# Side-chain replacements in a minibinder against YhcF

The site on YhcF, a GntR-family transcriptional regulator from Micrococcaceae, posed a mixed chemical problem. Aromatic and aliphatic side chains lay among acidic and basic ones, so a binder had to cover nonpolar surface while accommodating both kinds of charge. All structures and outcomes described here were predicted by a model, and none was measured.

Target sequence: MKSPIPSWLSTSSLQEYAGPPVVQITSAVVDAINRADAASGDRLPPVRKLAEHLGVAVNTVAKAYKRLEDWELVEGRGRGGTVVSTDAFRLRDDVRRMAASLVRAANRAGIRVEELHSMVDAAHERQRDVASSTANGLESNTRSPKMRE

Starting binder sequence: HHHHHLTKEERKELIRDILAKLRMEAFIIFEKIFELEAKFPNDPKAQELIKKLEAKKETVKKERKKYKSLLD

Structure prediction before any mutation:
């Protein structure tokens, strides 16, 4: 009686992701890591148990876990199962580090905080303009807003 | 002007900055691949682009390993 199915791997949660089940499972794990719903060292459900829960082939879940391992997002621990890697993407922490680096560069350049805020706002607006142009030329028919932004 | 030699800790912070950027690059590649697989699961052109992105992923993975070893 181990490794209960986390809510973010439930059938209803996976249905929010586009694509085949392998893509849905891997995307859900990545999102959980980025939201900190799955922390380093947390255990994923056993392959057979998740496959039974989702009503998919065991090989489908195994492929998803192998893909996650190839990306160093999870690690096989033999009989200890599959756990979230310490090397997994830590986007919020990495963004915080990049922000600290930006502040140091601004201080060296004599850029005051008000101007730095304006620079960030301008960069945000440029990103929105690029996203708008991409949407005009190529449109996804799937709804996965959590990975976009 | 004085020139400040980087301390061991300052050098490690620069390496951590590089690693953060490499993790972000890896995530962007991941997103592109999985978006292509989700939107175009049977498209040979998408499969060819995915192969190129996976090669880029391997390059990023190599660079991450290199910089991680410098923190030891």
């Amino acid at each position: 009686m181990k490794s209960p199915i986390p809510s973010w791997l439930s059938t209803s949660s996976l249905q929010e992701y586009a694509g085949p089940p392998v893509v849905q499972i891997t995307s859900a794990v990545v999102d959980a890591i980025n939201r900190a719903d799955a922390a380093s060292g947390d255990r994923l459900p056993p392959v057979r148990k998740l496959a039974e829960h989702l009503g998919v082939a065991v090989n489908t879940v195994a492929k998803a876990y192998k893909r996650l391992e190839d990306w160093e997002l999870v690690e096989g621990r033999g009989r200890g199962g599959t756990v979230v890697s310490t090397d997994a993407f830590r986007l919020r922490d990495d963004v915080r580090r990049m922000a600290a680096s930006l502040v140091r560069a601004a201080n060296r350049a004599g850029i005051r905080v008000e101007e730095l805020h304006s620079m960030v706002d301008a960069a945000h607006e440029r990103q929105r303009d690029v996203a708008s142009s991409t949407a005009n030329g190529l449109e996804s028919n799937t709804r996965s807003p959590k990975m976009r932004e | 002007h004085h020139h400040h030699h980087l301390t061991k800790e300052e050098r490690k912070e620069l390496i951590r900055d590089i690693l953060a950027k490499l993790r972000m690059e890896a995530f962007i590649i991941f997103e592109k691949i999985f978006e292509l697989e989700a939107k175009f699961p049977n498209d040979p052109k998408a499969q060819e682009l995915i192969k190129k992105l996976e090669a880029k992923k391997e390059t990023v993975k190599k660079e991450r390993k290199k910089y991680k070893s410098l923190l030891d």

The 72-residue binder faced the target with two helices, the first supplying most of the contacts. Each round made the binder replacements named in its heading and was compared with the reference, the best design up to that point. Residues belong to the binder unless identified as the target's.

## Round 1: phenylalanine 30 to glutamine, leucine 49 to isoleucine, lysine 57 to histidine

In the starting design, Phe30 packed against target Val30, Trp71 and Phe89, Lys57 touched target Trp71, and Leu49 had no steady partner. These replacements hurt predicted binding severely. Gln30 and His57 touched only target Trp71, while Ala26 and Ile29 lost their contacts. Reduced nonpolar coverage may have contributed, although no single replacement could be blamed.

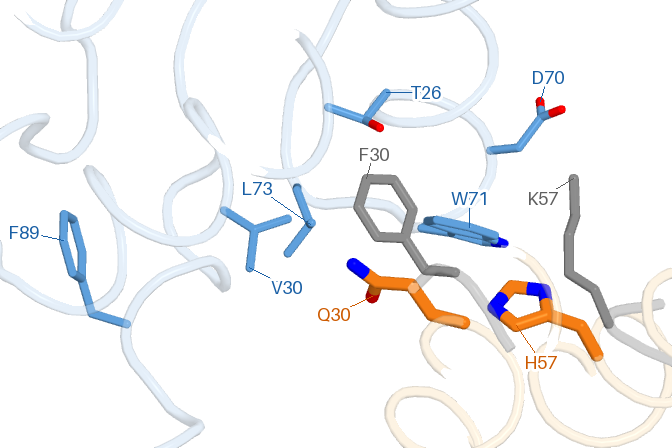
Phenylalanine 30 to glutamine and lysine 57 to histidine near target Val30, Trp71 and Phe89, with old side chains gray, new ones orange and target residues blue. The close-ups each come from a single predicted structure, whose polar contacts are dashed; a bond that most other predictions lack is treated as absent in the text.

## Round 2: glutamate 37 to asparagine, lysine 57 to tyrosine, lysine 68 to phenylalanine

Glu37 and Lys68 formed salt bridges with target Arg67 and Asp87, respectively, and Lys57 lay against target Trp71. Modelled binding was far worse than that of the reference. The variant could not be placed reliably, perhaps because two ion pairs had been removed together.

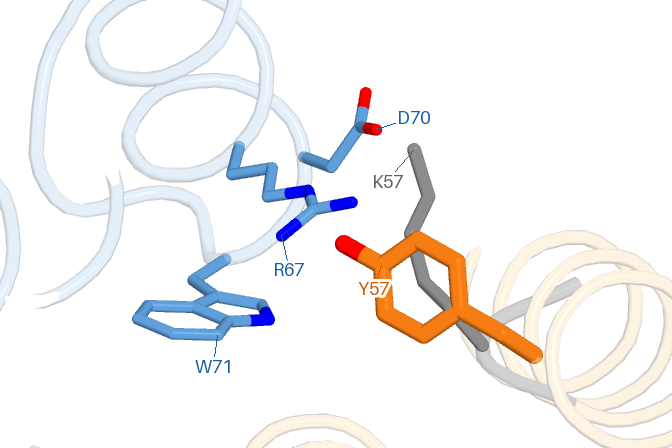
Lysine 57 to tyrosine beside target Arg67, Asp70 and Trp71.

## Round 3: phenylalanine 34 to leucine, lysine 39 to serine, glutamate 54 to phenylalanine

Phe34 covered target Val23, Thr26 and Arg67; Glu54 grazed that arginine, and Lys39 made no lasting contact. Predicted binding strength fell below that of the reference. Leu34 retained only target Thr26, while Ser39 and Phe54 brushed target Thr142 and Trp71, respectively. Such marginal contacts may not have offset the lost packing.

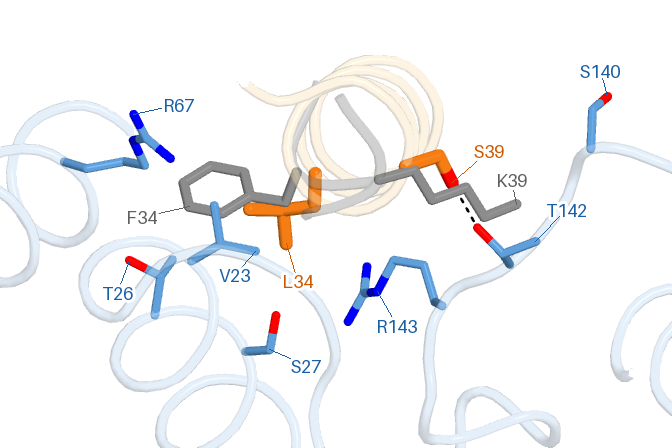
Phenylalanine 34 to leucine and lysine 39 to serine, with target Val23, Thr26, Arg67 and Thr142.

## Round 4: aspartate 17 to lysine, arginine 23 to leucine, glutamate 35 to glutamine

Asp17 paired with target Arg97 and Arg104, Arg23 paired with target Asp94, and Glu35 had no partner. The expected effect on affinity was strongly detrimental. No dependable binding geometry emerged. Plausibly, lysine was repelled by the target's arginines, while leucine left its aspartate unpaired.

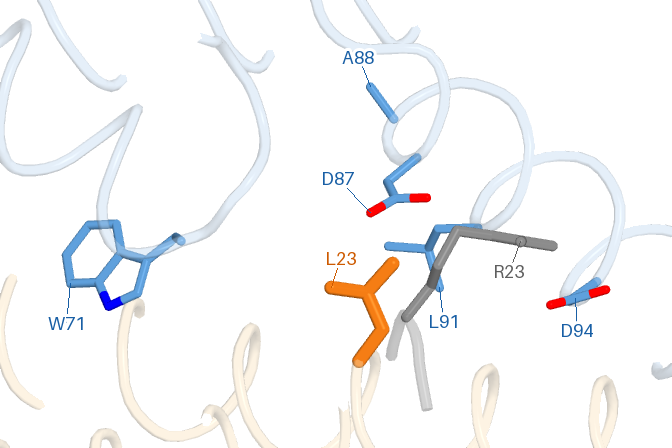
Arginine 23 to leucine near target Asp87, Leu91 and Asp94.

## Round 5: phenylalanine 27 to leucine, alanine 38 to tyrosine, lysine 68 to leucine

Phe27 rested on target Val30, Phe89 and Leu91, Ala38 touched target Ala18, and Lys68 bridged to target Asp87. The replacements greatly diminished predicted affinity. The binder's position was uncertain, so lost packing, added bulk and lost charge could not be distinguished as causes.

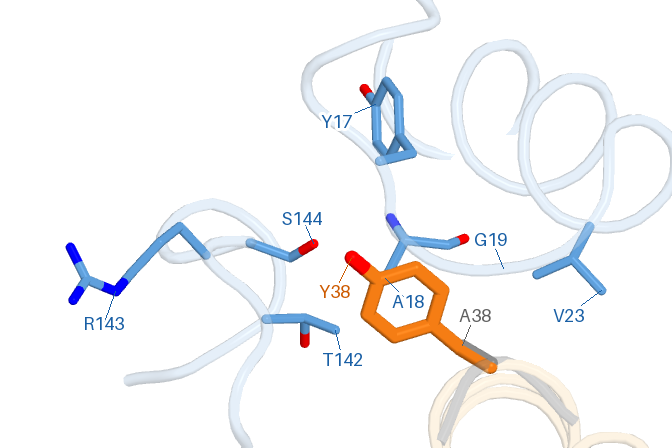
Alanine 38 to tyrosine, laid onto the earlier design's pose, near target Tyr17, Ala18 and Gly19.

## Round 6: alanine 20 to proline, glutamate 31 to threonine, glutamate 35 to lysine

Ala20 sat against target Asp94 and Arg97, whereas neither glutamate engaged the target steadily. This combination hurt computed binding. Pro20 added a contact with target Met98, but the binder shifted, and Glu13 and Asp17 lost their salt bridges to target Arg97. Proline lacks a backbone amide hydrogen and may have distorted the first helix.

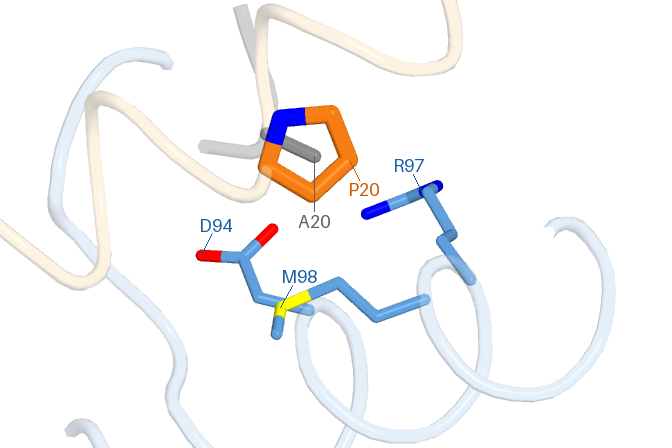
Alanine 20 to proline beside target Asp94, Arg97 and Met98.

## Round 7: aspartate 17 to phenylalanine, glutamate 54 to serine, lysine 68 to aspartate

Asp17 bridged target Arg97 and Arg104, Glu54 lightly touched target Arg67, and Lys68 paired with target Asp87. Predicted binding was much worse than that of the reference. In a displaced pose, Phe17 reached target Met98 and Ser101, while Ser54 and Asp68 had no steady contacts. The new packing, and a salt bridge from Lys61 to target Glu72, apparently failed to compensate for the lost ion pairs.

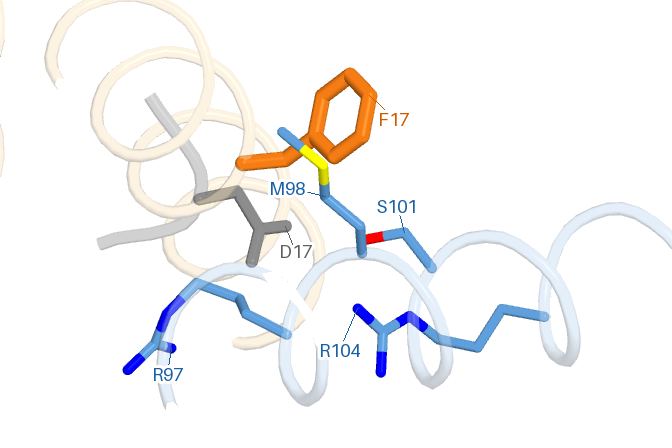
Aspartate 17 to phenylalanine among target Arg97, Met98, Ser101 and Arg104.

## Round 8: methionine 24 to isoleucine, phenylalanine 34 to leucine, lysine 57 to histidine

Met24 contacted target Leu91 and Met98, Phe34 covered target Val23, Thr26 and Arg67, and Lys57 touched target Trp71. Modelled binding strength was higher, and this variant became the reference.

Ile24 packed against target Asp94 and Val95, Leu34 against target Thr26, Ser27 and Trp71, and His57 against the same tryptophan. Phe27 gained target Asn34, and Phe30 exchanged target Val30 for Leu73. The branched side chains may have seated the first helix better. Leu34 and His57 had each appeared in a poorer variant, so their value probably depended on the accompanying replacements.

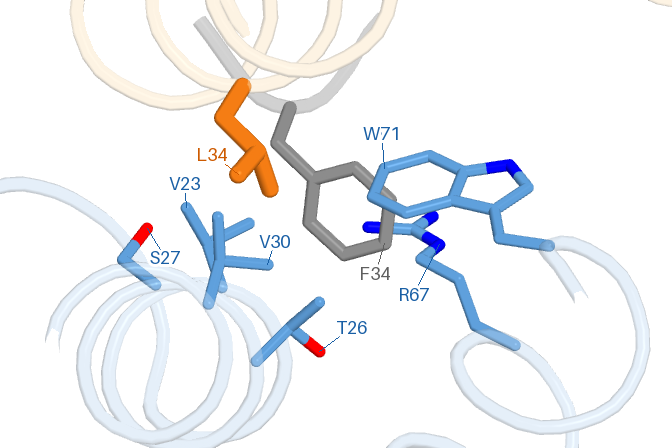
Phenylalanine 34 to leucine near target Val23, Thr26, Ser27 and Trp71.

## Round 9: phenylalanine 30 to histidine, leucine 34 to phenylalanine, lysine 68 to leucine

Phe30 touched target Trp71 and Leu73, Leu34 touched target Thr26, Ser27 and Trp71, and Lys68 paired with target Asp87. The effect on predicted affinity was detrimental. Phe34 extended its contacts to target Val23 and Val30, but His30 kept only target Trp71 and Leu68 had no partner. Broader packing perhaps counted for less than the missing salt bridge.

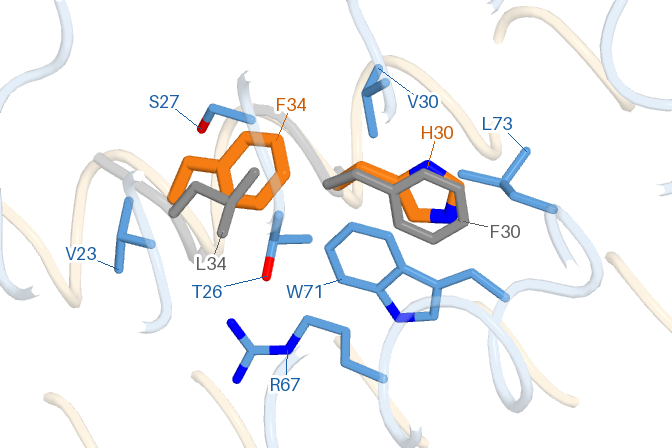
Leucine 34 to phenylalanine and phenylalanine 30 to histidine, with target Val23, Val30, Trp71 and Leu73.

## Round 10: alanine 38 to tyrosine, histidine 57 to valine, arginine 64 to histidine

Ala38 met target Ala18, His57 lay on target Trp71, and Arg64 bridged to target Glu72. These replacements diminished expected affinity. The binder moved, Tyr38 gained no additional partner, and Val57 and His64 lost contact. Both were probably too short to reach from the second helix.

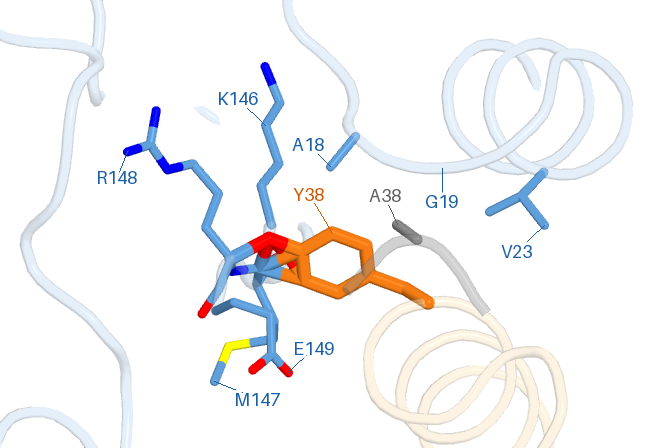
Alanine 38 to tyrosine beside target Ala18, Gly19 and Val23.

## Round 11: arginine 16 to phenylalanine, isoleucine 24 to methionine, leucine 34 to arginine

Arg16 lay against the like-charged target Arg97, Ile24 against target Asp94 and Val95, and Leu34 against target Thr26, Ser27 and Trp71. The combination hurt predicted binding. Phe16 kept its neighbor, Met24 returned to target Leu91 and Met98, and Arg34 engaged only target Ser27, forming a hydrogen bond. Undoing the packing acquired in round 8 may have outweighed any relief of repulsion.

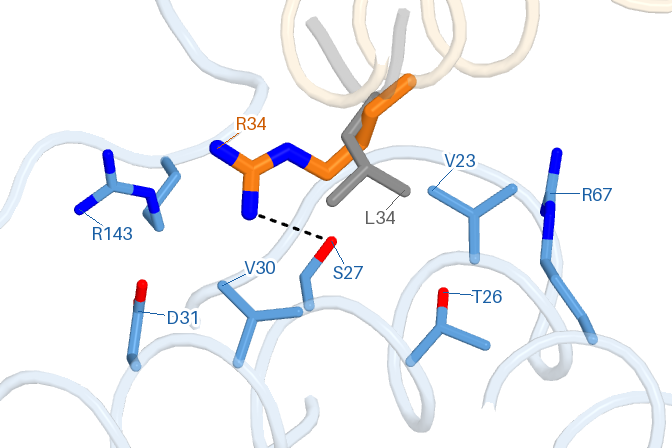
Leucine 34 to arginine near target Thr26, Ser27 and Asp31.

## Round 12: aspartate 17 to glutamine, arginine 23 to tyrosine, alanine 38 to glutamine

Asp17 paired with target Arg97 and Arg104, Arg23 with target Asp94, and Ala38 touched target Ala18. Computed binding was worse than that of the reference. The pose changed and Gln17 disengaged. Tyr23 hydrogen-bonded to the backbone of target Asp87 and Ala88, and Gln38 to target Ser27, but these neutral interactions apparently did not make up for the salt bridges.

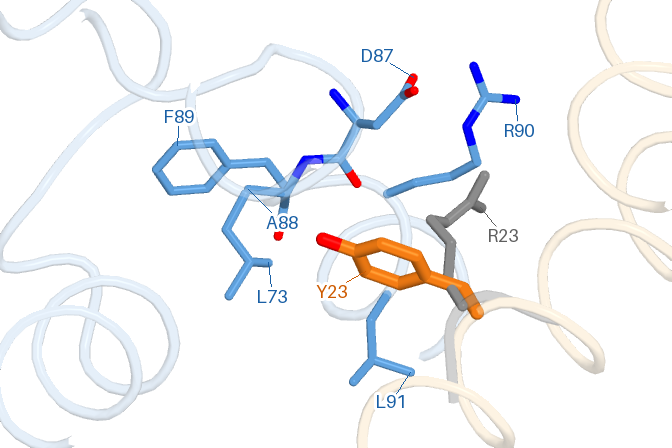
Arginine 23 to tyrosine, with the old binder laid onto the new pose, near target Asp87, Ala88, Arg90 and Leu91.

## Round 13: phenylalanine 30 to tyrosine, leucine 34 to phenylalanine, arginine 64 to tyrosine

Phe30 and Leu34 both contacted target Trp71, among other residues, and Arg64 paired with target Glu72. Predicted binding strength was far lower. Tyr30 lost target Leu73, Phe34 touched only target Val23, and Tyr64 offered a hydrogen bond in place of the ion pair. Ile33 also left target Trp71, suggesting that the bulkier rings fitted poorly together.

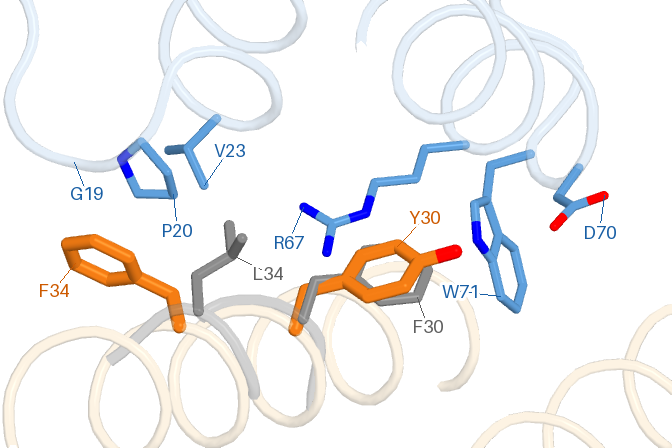
Leucine 34 to phenylalanine and phenylalanine 30 to tyrosine, with the old binder laid onto the new pose, near target Val23, Arg67 and Trp71.

## Round 14: arginine 16 to leucine, phenylalanine 27 to threonine, phenylalanine 30 to methionine

Arg16 touched target Arg97, Phe27 touched target Asn34, Phe89 and Leu91, and Phe30 touched target Trp71 and Leu73. Essentially no effect on affinity was expected, and the reference was retained. Thr27 only skimmed the former partners, whereas Met30 added target Phe89 and Leu16 kept its contact without the repulsive charge. Gains and losses may have cancelled.

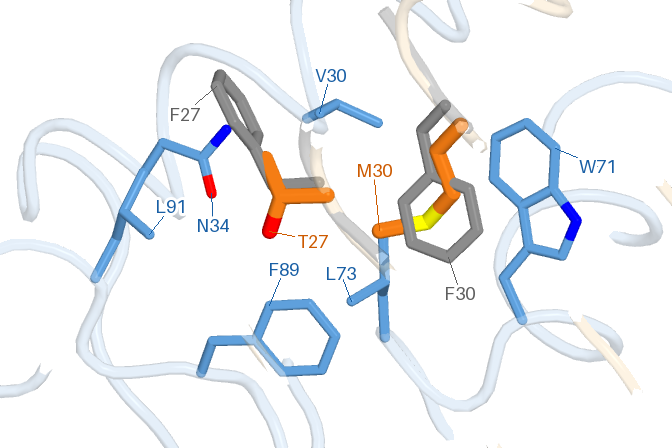
Phenylalanine 30 to methionine and phenylalanine 27 to threonine, with target Asn34, Trp71, Phe89 and Leu91.

## Round 15: glutamate 13 to tyrosine, glutamate 37 to tyrosine, lysine 52 to methionine

Glu13 and Glu37 bridged to target Arg97 and Arg67, respectively; Lys52 had no stable partner. The replacements sharply diminished predicted affinity. The model found no reliable arrangement, possibly because acidic anchors had been removed from both ends of the first helix's binding face.

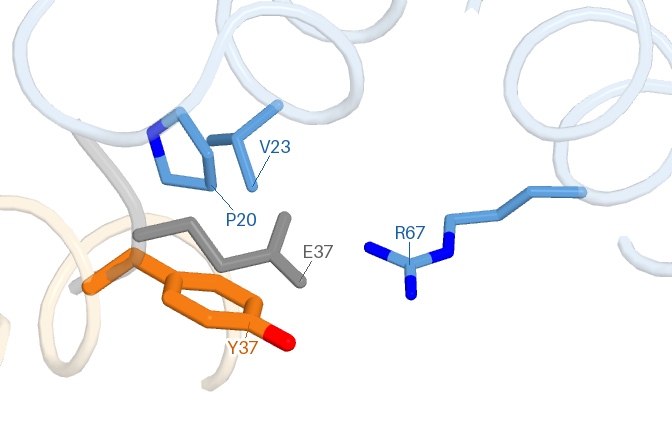
Glutamate 37 to tyrosine beside target Pro20, Val23 and Arg67.

## Round 16: arginine 16 to lysine, phenylalanine 30 to glutamine, lysine 66 to glutamate

Arg16 adjoined target Arg97, Phe30 packed against target Trp71 and Leu73, and Lys66 made no steady contact. This combination helped modelled binding and became the reference. Lys16 remained beside target Arg97, Gln30 touched only target Trp71, and Glu66 stayed unengaged. Glu54 gained a salt bridge to target Arg67, which may have contributed, but the contacts did not explain the gain fully. Gln30 had accompanied a large loss in round 1, so its effect may have depended on context.

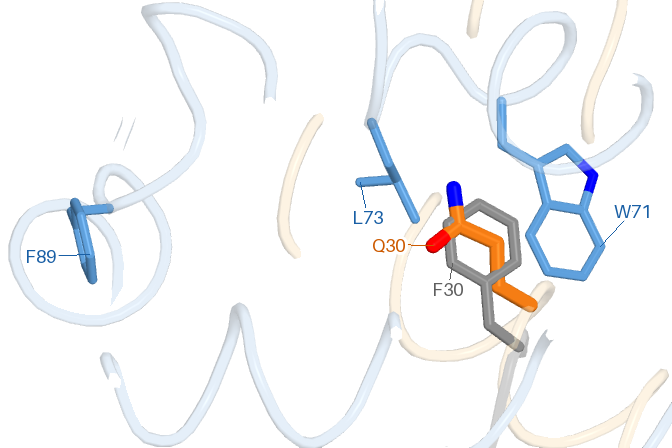
Phenylalanine 30 to glutamine near target Trp71, Leu73 and Phe89.

## The resulting design and the preferences of the site

The round 16 variant was the best overall, with a confidently modelled interface and better predicted binding than the start. It carried Ile24, Leu34 and His57 from round 8, together with Lys16, Gln30 and Glu66.

Final binder sequence: HHHHHLTKEERKELIKDILAKLRIEAFIIQEKILELEAKFPNDPKAQELIKKLEAKHETVKKERKEYKSLLD

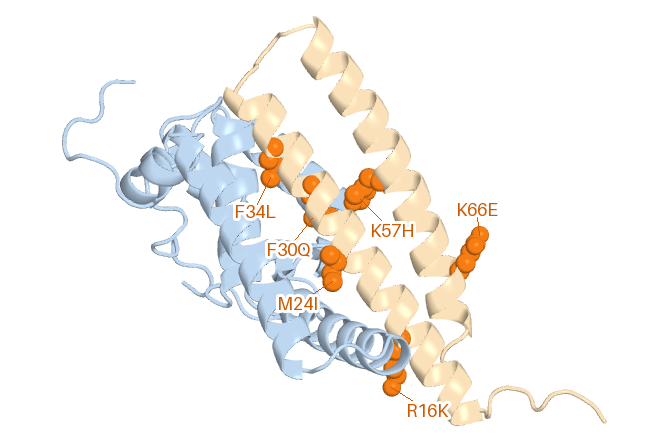
The final complex, with the target pale blue, the binder pale orange and side chains differing from the start as orange spheres.

The predictions favored complementary charges around a packed center. Acidic side chains suited binder positions 13 and 17, facing target Arg97 and, for 17, Arg104, as well as positions 37 and 54, facing target Arg67. Long basic side chains suited positions 23, 64 and 68, facing target Asp94, Glu72 and Asp87, respectively.

In the center, the favored combination placed branched aliphatic residues at 24 and 34, with Gln30, Ile33, Leu34 and His57 around target Trp71. Phe27 covered target Leu91, although neither 27 nor 30 strictly required an aromatic ring.

The predictions argued against trading salt bridges for neutral contacts, introducing proline at 20 or enlarging Ala38. Because replacements always came in groups, these preferences remained inferences from combinations.